Student: The target is a MoaD/ThiS family protein from Bacillaceae: MSVQITFSGSLVNQSTPEVWNVLEEEFESVILLLKKEKPSLYKKIIDSNGNFRSFVGVYLNGTQLEGHFKDIKLRQNDEVLFIGSVAGG
The starting nanobody, numbered sequentially, is: QVQLVESGGGLVQAGGSLRLSCAASGFTGEVFLLRWYRQAPGKEREWVAAIQAITDSTYYADSVKGRFTISRDNAKNTVYLQMNSLKPEDTAVYYCNVLANDEYGRLEDYWGQGTQVTVSA

This is the structural model for those sequences.
């Protein structure tokens, strides 16, 4: 099962977006992978309480994810987009 | 100055087609989503379709899936909504929406003025 994860350029402070292709069946597994592989980016996205930070938008197939993400299931060809305000202020 | 200008609305009989256009200009930050919404009289605005600006992937509300196609022409900075097999229930003001960073890097929704679509029985 392949899911495409996109981190906007503004969120990762790069001129181009960062794109992952992962074999995860649950959204929470994507968050755990993020914590493991990119802890600095994880901290930009997830607050100390385990929630999305208020200046970060998270979208699954164009629909904004709000609140808890523990029960969100992922299917083949799902697309997750992480966007945010430009850090620096 | 960000500007979104919709056009292409009109009166059409049920079963007919219309193509809406949204000319977009003035963005200074990264663009994330380009979307169409609609609002019928006395109802809340509802989402219709979206393009993810990074991947060009398209998404549709269940009520329009298979009948409407969202697309864009990056050279013209224009977003389109091809509406086929129109029903009286599709009657609404259609709004273009863009989700992008503003000039200060904040997330912002930008809206057009809307274009009327009327589908007669």
């Amino acid at each position: 099962m392949s899911v495409q994860i996109t981190f906007s350029g503004s969120l990762v402070n790069q001129s181009t977006p960062e794109v992952w292709n992962v074999l995860e069946e649950e959204f929470e597994s994507v968050i755990l992978l993020l914590k493991k592989e990119k802890p600095s980016l994880y901290k930009k996205i997830i607050d100390s309480n385990g929630n999305f930070r208020s200046f970060v938008g998270v979208y699954l197939n164009g629909t904004q994810l709000e609140g808890h993400f523990k029960d969100i299931k992922l299917r083949q060809n799902d697309e997750v987009l992480f966007i945010g305000s430009v850090a620096g202020g | 100055q960000v500007q979104l200008v919709e056009s292409g609305g009109g009166l059409v009989q049920a079963g007919g087609s219309l193509r809406l256009s949204c000319a977009a200009s003035g963005f200074t930050g990264e663009v994330f989503l380009l979307r169409w919404y609609r609002q019928a009289p006395g109802k809340e605005r509802e989402w219709v379709a979206a393009i993810q600006a990074i991947t060009d992937s398209t998404y549709y509300a269940d009520s329009v899936k298979g009948r409407f196609t969202i697309s864009r022409d990056n050279a013209k900075n224009t977003v389109y909504l091809q509406m086929n097999s129109l029903k009286p229930e599709d009657t609404a003001v259609y709004y273009c929406n863009v989700l992008a960073n503003d000039e200060y890097g904040r997330l912002e929704d930008y809206w057009g003025q809307g274009t009327q679509v009327t589908v007669s029985a």

Tutor: All structures and binding outcomes here are computed predictions, with nothing measured experimentally.

Student: In the first trial, is the binder predicted to bind better or worse after Y59E?

Tutor: Far worse. The binder's Tyr59, in CDR2, lies against target Asn61 and Gly62 and hydrogen-bonds to Glu79. With glutamate, no reliable complex emerges. Losing the ring and putting a negative charge near Glu79 may both hurt.

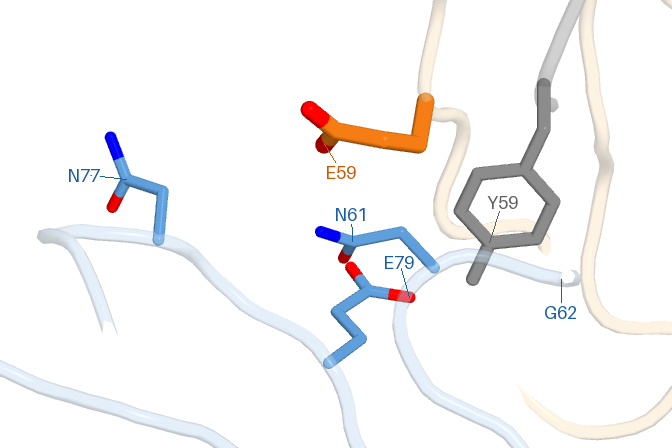
Y59E near target Asn61, Gly62 and Glu79, with the old side chain gray, the new one orange and target residues blue. Dashes in these pictures mark polar contacts in a single prediction; the text counts only contacts that most of the models share.

Student: Would ordering R35S be expected to give me a better binder?

Tutor: No, a much worse one, with no dependable pose. Arg35, in CDR1, only grazes the target's Tyr59, so its contacts don't explain the loss.

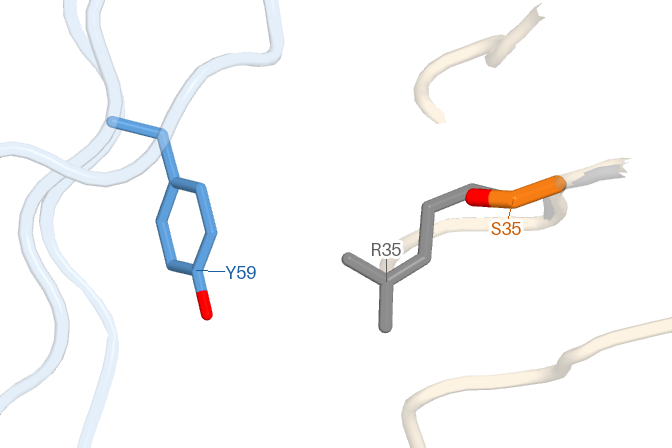
R35S laid onto the earlier design's pose, beside target Tyr59.

Student: Is F32I predicted to improve on the reference, our best design so far?

Tutor: No, it is a large step backward. Phe32, in CDR1, rests on target Ser8 and Ile83, and isoleucine leaves the binding mode uncertain. Both are hydrophobic, so the broad, flat ring probably matters.

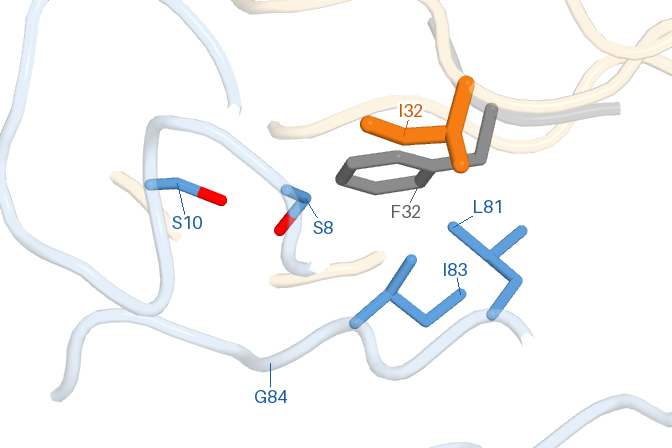
F32I with target Ser8 and Ile83.

Student: Is predicted binding better or worse after Y59W?

Tutor: Neither, it should be similar. Tryptophan still covers target Asn61 and Gly62, and hydrogen-bonds to Asn61 while merely resting against Glu79. Binder Leu33 gains contact with Gly62, but Leu99 loses target Ile83, and hydrogen bonds to target Ser10 drop out. Another ring seems tolerated, though we keep tyrosine.

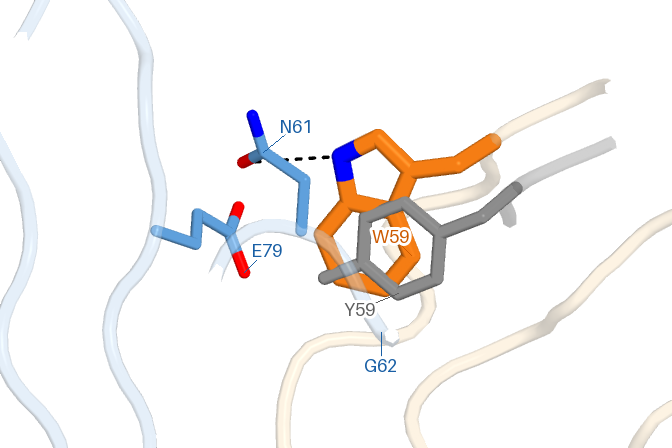
Y59W with target Asn61, Gly62 and Glu79.

Student: Should I expect a better binder from L107A?

Tutor: Yes, the prediction is better, and it becomes the reference. Leu107, in CDR3, sits against target Ile83 and Gly84. Alanine gives that up, but its backbone hydrogen-bonds to Ser85, and binder Leu33 reaches target Gly62. Removing the bulky hydrophobic side chain may let the loop settle differently.

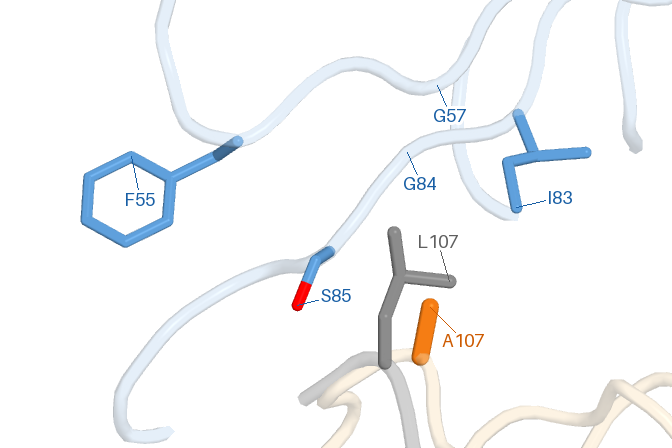
L107A with target Ile83, Gly84 and Ser85.

Student: Does A107N come out as an improvement?

Tutor: No, it is predicted to be roughly equal. Asparagine trades the backbone bond to target Ser85 for contact with Ile83, so the position apparently allows more than one arrangement. Alanine stays.

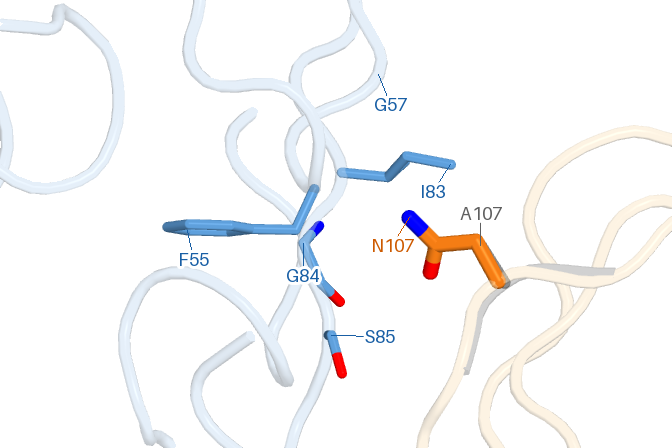
A107N with target Ile83 and Ser85.

Student: Is modelled binding better or worse after L99D?

Tutor: Much worse. Leu99, in CDR3, nestles against the target's Tyr59 and Ile83, while aspartate yields no trustworthy pose. Burying a charge against those largely nonpolar side chains is probably costly.

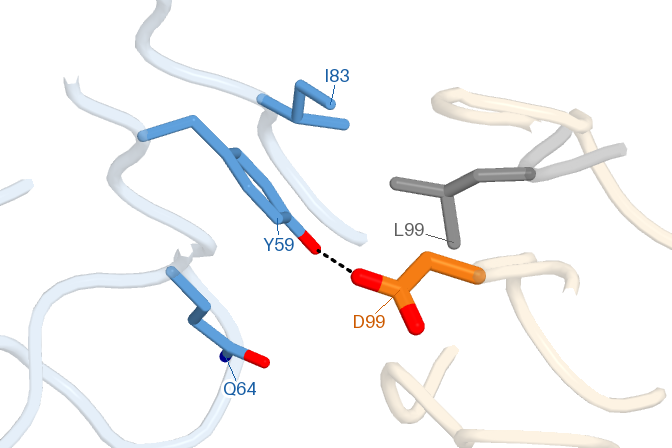
L99D with target Tyr59 and Ile83.

Student: Would F32I be expected to give a better binder now that Ala107 is present?

Tutor: No, again a far worse one, without a settled pose. The CDR3 change evidently doesn't compensate for losing the ring on target Ser8 and Ile83.

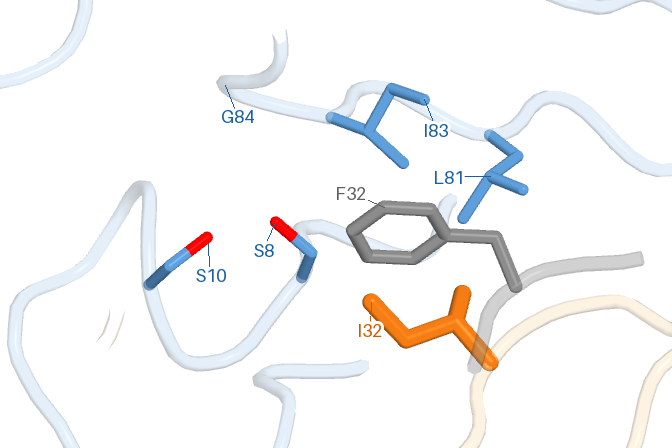
F32I with target Ser8, Leu81 and Ile83.

Student: Is S57K a predicted improvement on the reference?

Tutor: No, a step backward. Ser57, in CDR2, hydrogen-bonds to target Glu79. Lysine might suit that acid, but it only lies against it and bonds to the backbone of Asn77. Binder Ile54 also loses target Ser8, and binder Tyr59 loses Gly62. A short hydrogen-bonding side chain seems to fit better.

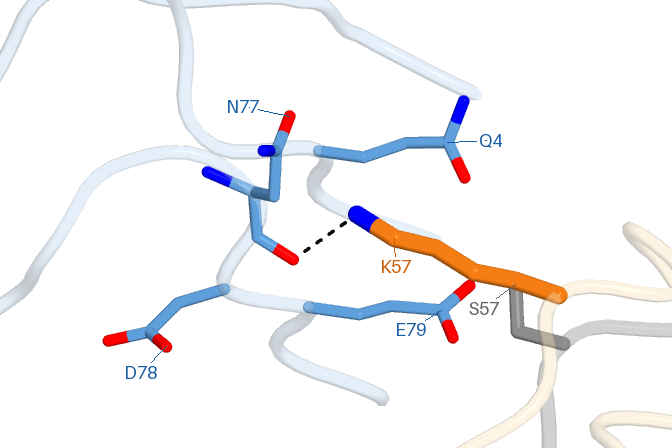
S57K with target Asn77 and Glu79.

Student: Is predicted binding better or worse after F32E/Y59P?

Tutor: Far worse, with no reliable complex. Two binder rings go at once, one from target Ser8 and Ile83, the other from Asn61, Gly62 and Glu79. Proline may also distort the backbone, but we can't apportion the blame.

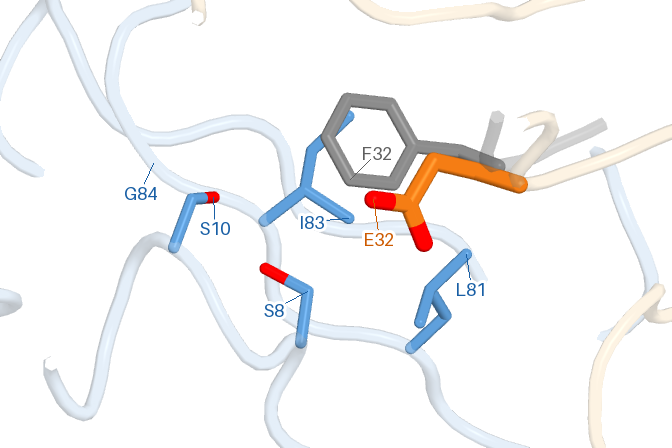
F32E with target Ser8 and Ile83.

Student: Would ordering Y59F be expected to give me a better binder?

Tutor: Yes, a better one, and the new reference. Without the hydroxyl, the hydrogen bond to target Glu79 goes, along with contact to Gly62, but the ring stays against Asn61 and Glu79. Binder Arg35 now bonds to Gly62's backbone, Gln52 bonds to target Thr6, and framework Trp47 meets target Thr63. These gains may outweigh the losses, which include binder Glu30's bond to Ser10 and Ile54's contact with Ser8.

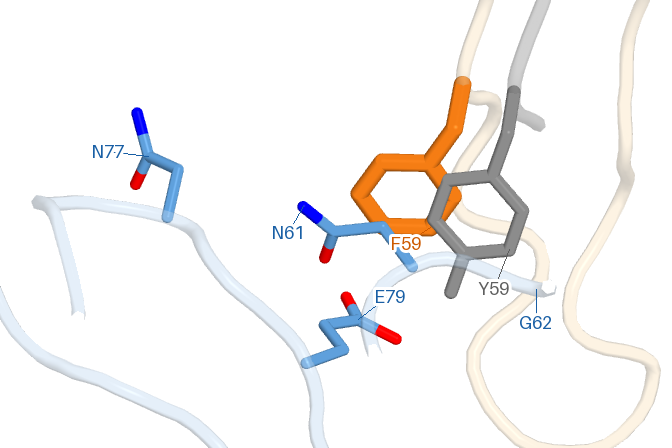
Y59F with target Asn61, Gly62 and Glu79.

Student: Is R35Q predicted to be an improvement?

Tutor: No, a major setback. Arg35 now hydrogen-bonds to the backbone of target Gly62, and glutamine gives no convincing pose. Arginine's reach or charge may matter, since serine also fares badly before that bond appears.

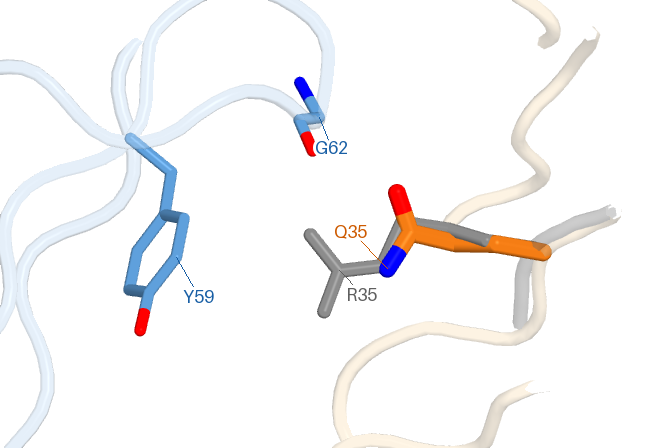
R35Q laid onto the earlier design's pose, with target Tyr59 and Gly62.

Student: Is modelled binding better or worse after L33M?

Tutor: Worse. Leu33, in CDR1, touches target Tyr59, Gly62 and Leu81, and methionine loses Leu81. The newly gained contacts of binder Arg35, Trp47 and Gln52 vanish too, although Glu30 and Asn101 bond to target Ser10 and Gly84's backbone, respectively. Leucine's branched shape probably seats the binder better.

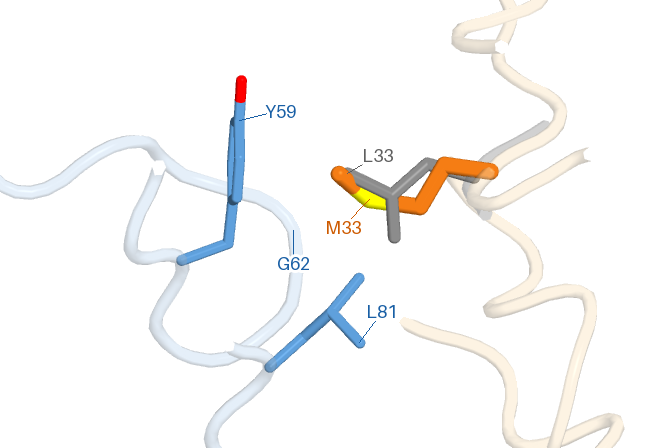
L33M with target Tyr59, Gly62 and Leu81.

Student: Should I expect a better binder from R35L/R106I?

Tutor: No, a far worse one is predicted, with its placement unresolved. Leucine's side chain cannot make Arg35's bond to target Gly62, while Arg106, in CDR3, has no consistent target contact to lose. The other replacements at 35 make it the likelier cause, but R106I isn't tested alone.

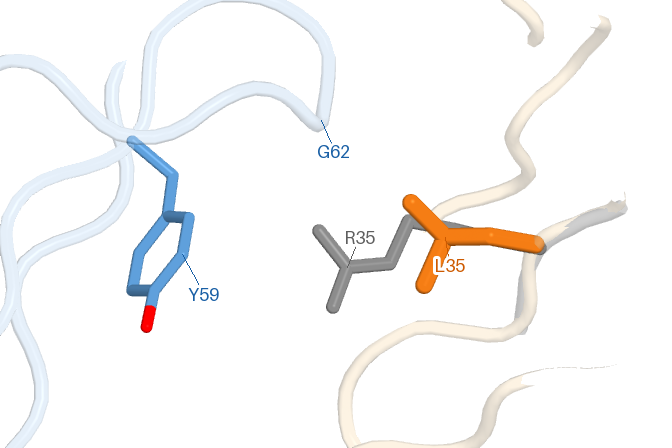
R35L laid onto the earlier design's pose, with target Tyr59 and Gly62.

Student: Does F32Y/L99I improve on the reference?

Tutor: Yes, it is a predicted improvement, and both changes carry forward. Tyr32 keeps a ring on target Ser8 and Ile83. Ile99 stays against target Tyr59 but loses Ile83. Binder Glu30 swaps a bond to Gly9's backbone for contact with target Pro17. These contacts don't clearly explain the gain, and neither change can take sole credit.

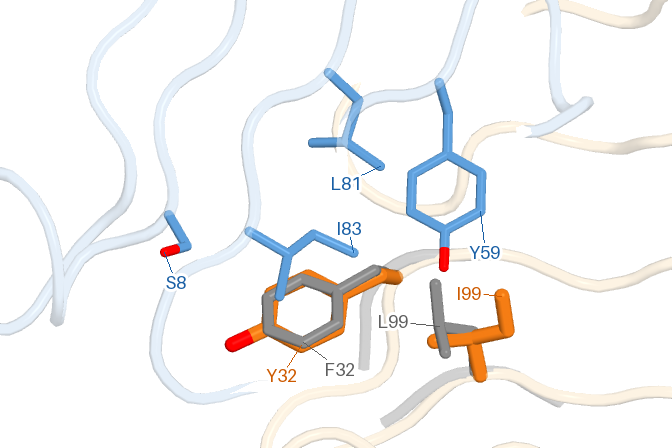
F32Y/L99I with target Ser8, Tyr59, Leu81 and Ile83.

Student: Is predicted binding better or worse after F59R?

Tutor: Much worse. Phenylalanine lies against target Asn61 and Glu79. Arginine hydrogen-bonds to Asn61 and the backbone of Asn77, but leaves Glu79. Binder Thr55 also loses its packing against Glu79, and Glu30 loses Pro17. An uncharged ring seems more valuable here than extra hydrogen bonds.

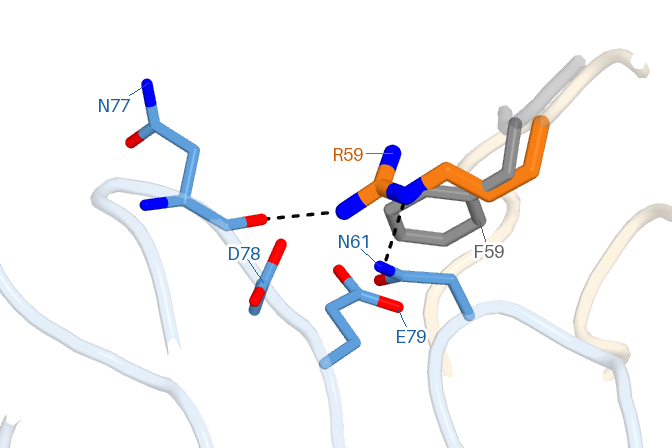
F59R with target Asn61, Asn77 and Glu79.

Student: Would N101L be expected to give a better binder?

Tutor: Yes, a better one, so it is kept. Asn101, in CDR3, has no persistent target contact by now, and leucine only brushes Ile83 and Gly84. However, binder Tyr32 gains target Pro17 and Leu81, and Gly105 regains a backbone-to-backbone hydrogen bond with target Val86. The benefit may be indirect, through how the loops sit.

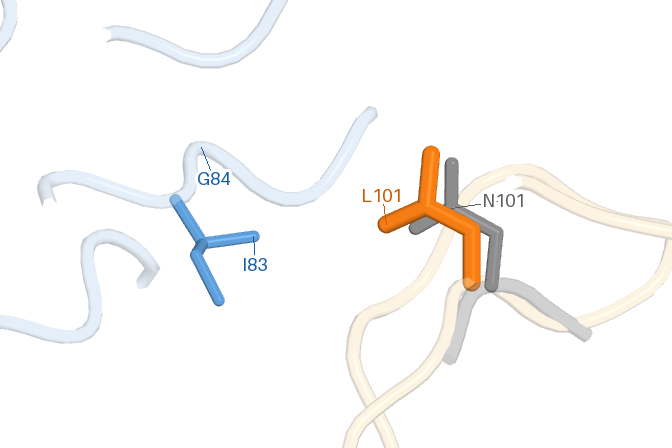
N101L with target Ile83 and Gly84.

Student: Which design is best overall?

Tutor: The one carrying F32Y/Y59F/L99I/N101L/L107A, predicted to be far better than the start, with a confidently modelled interface: QVQLVESGGGLVQAGGSLRLSCAASGFTGEVYLLRWYRQAPGKEREWVAAIQAITDSTFYADSVKGRFTISRDNAKNTVYLQMNSLKPEDTAVYYCNVIALDEYGRAEDYWGQGTQVTVSA

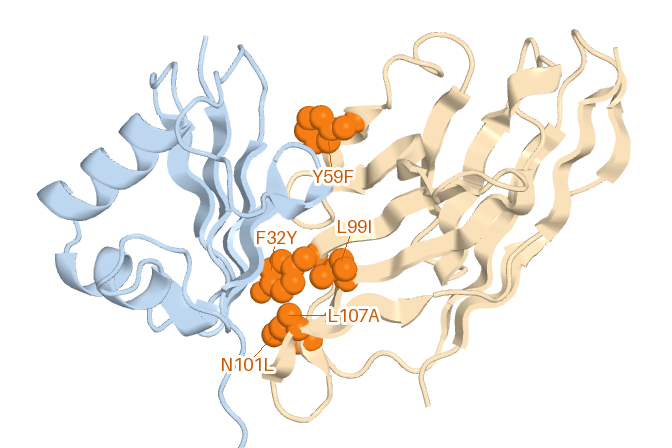
The final complex, with the target pale blue, the binder pale orange and side chains that differ from the start as orange spheres.

Student: What does this target want from a binder?

Tutor: The predictions favor two uncharged aromatic rings: binder position 32 over target Ser8, Pro17, Leu81 and Ile83, and position 59, preferably phenylalanine, against Asn61 and Glu79. They favor leucine at 33 against target Tyr59 and Leu81, and arginine at 35 reaching Gly62's backbone. Small hydroxyl side chains at 55 and 57 bond to Glu79, while binder Gln52 and Ile54 meet target Thr6.

In CDR3, they favor hydrophobic residues at 99 and 101, and alanine or asparagine over leucine at 107, with the final loop's backbone bonding to target Ser85 and Val86. They argue against replacing Arg35, losing either ring, methionine at 33, or charges such as lysine at 57, glutamate or arginine at 59, and aspartate at 99.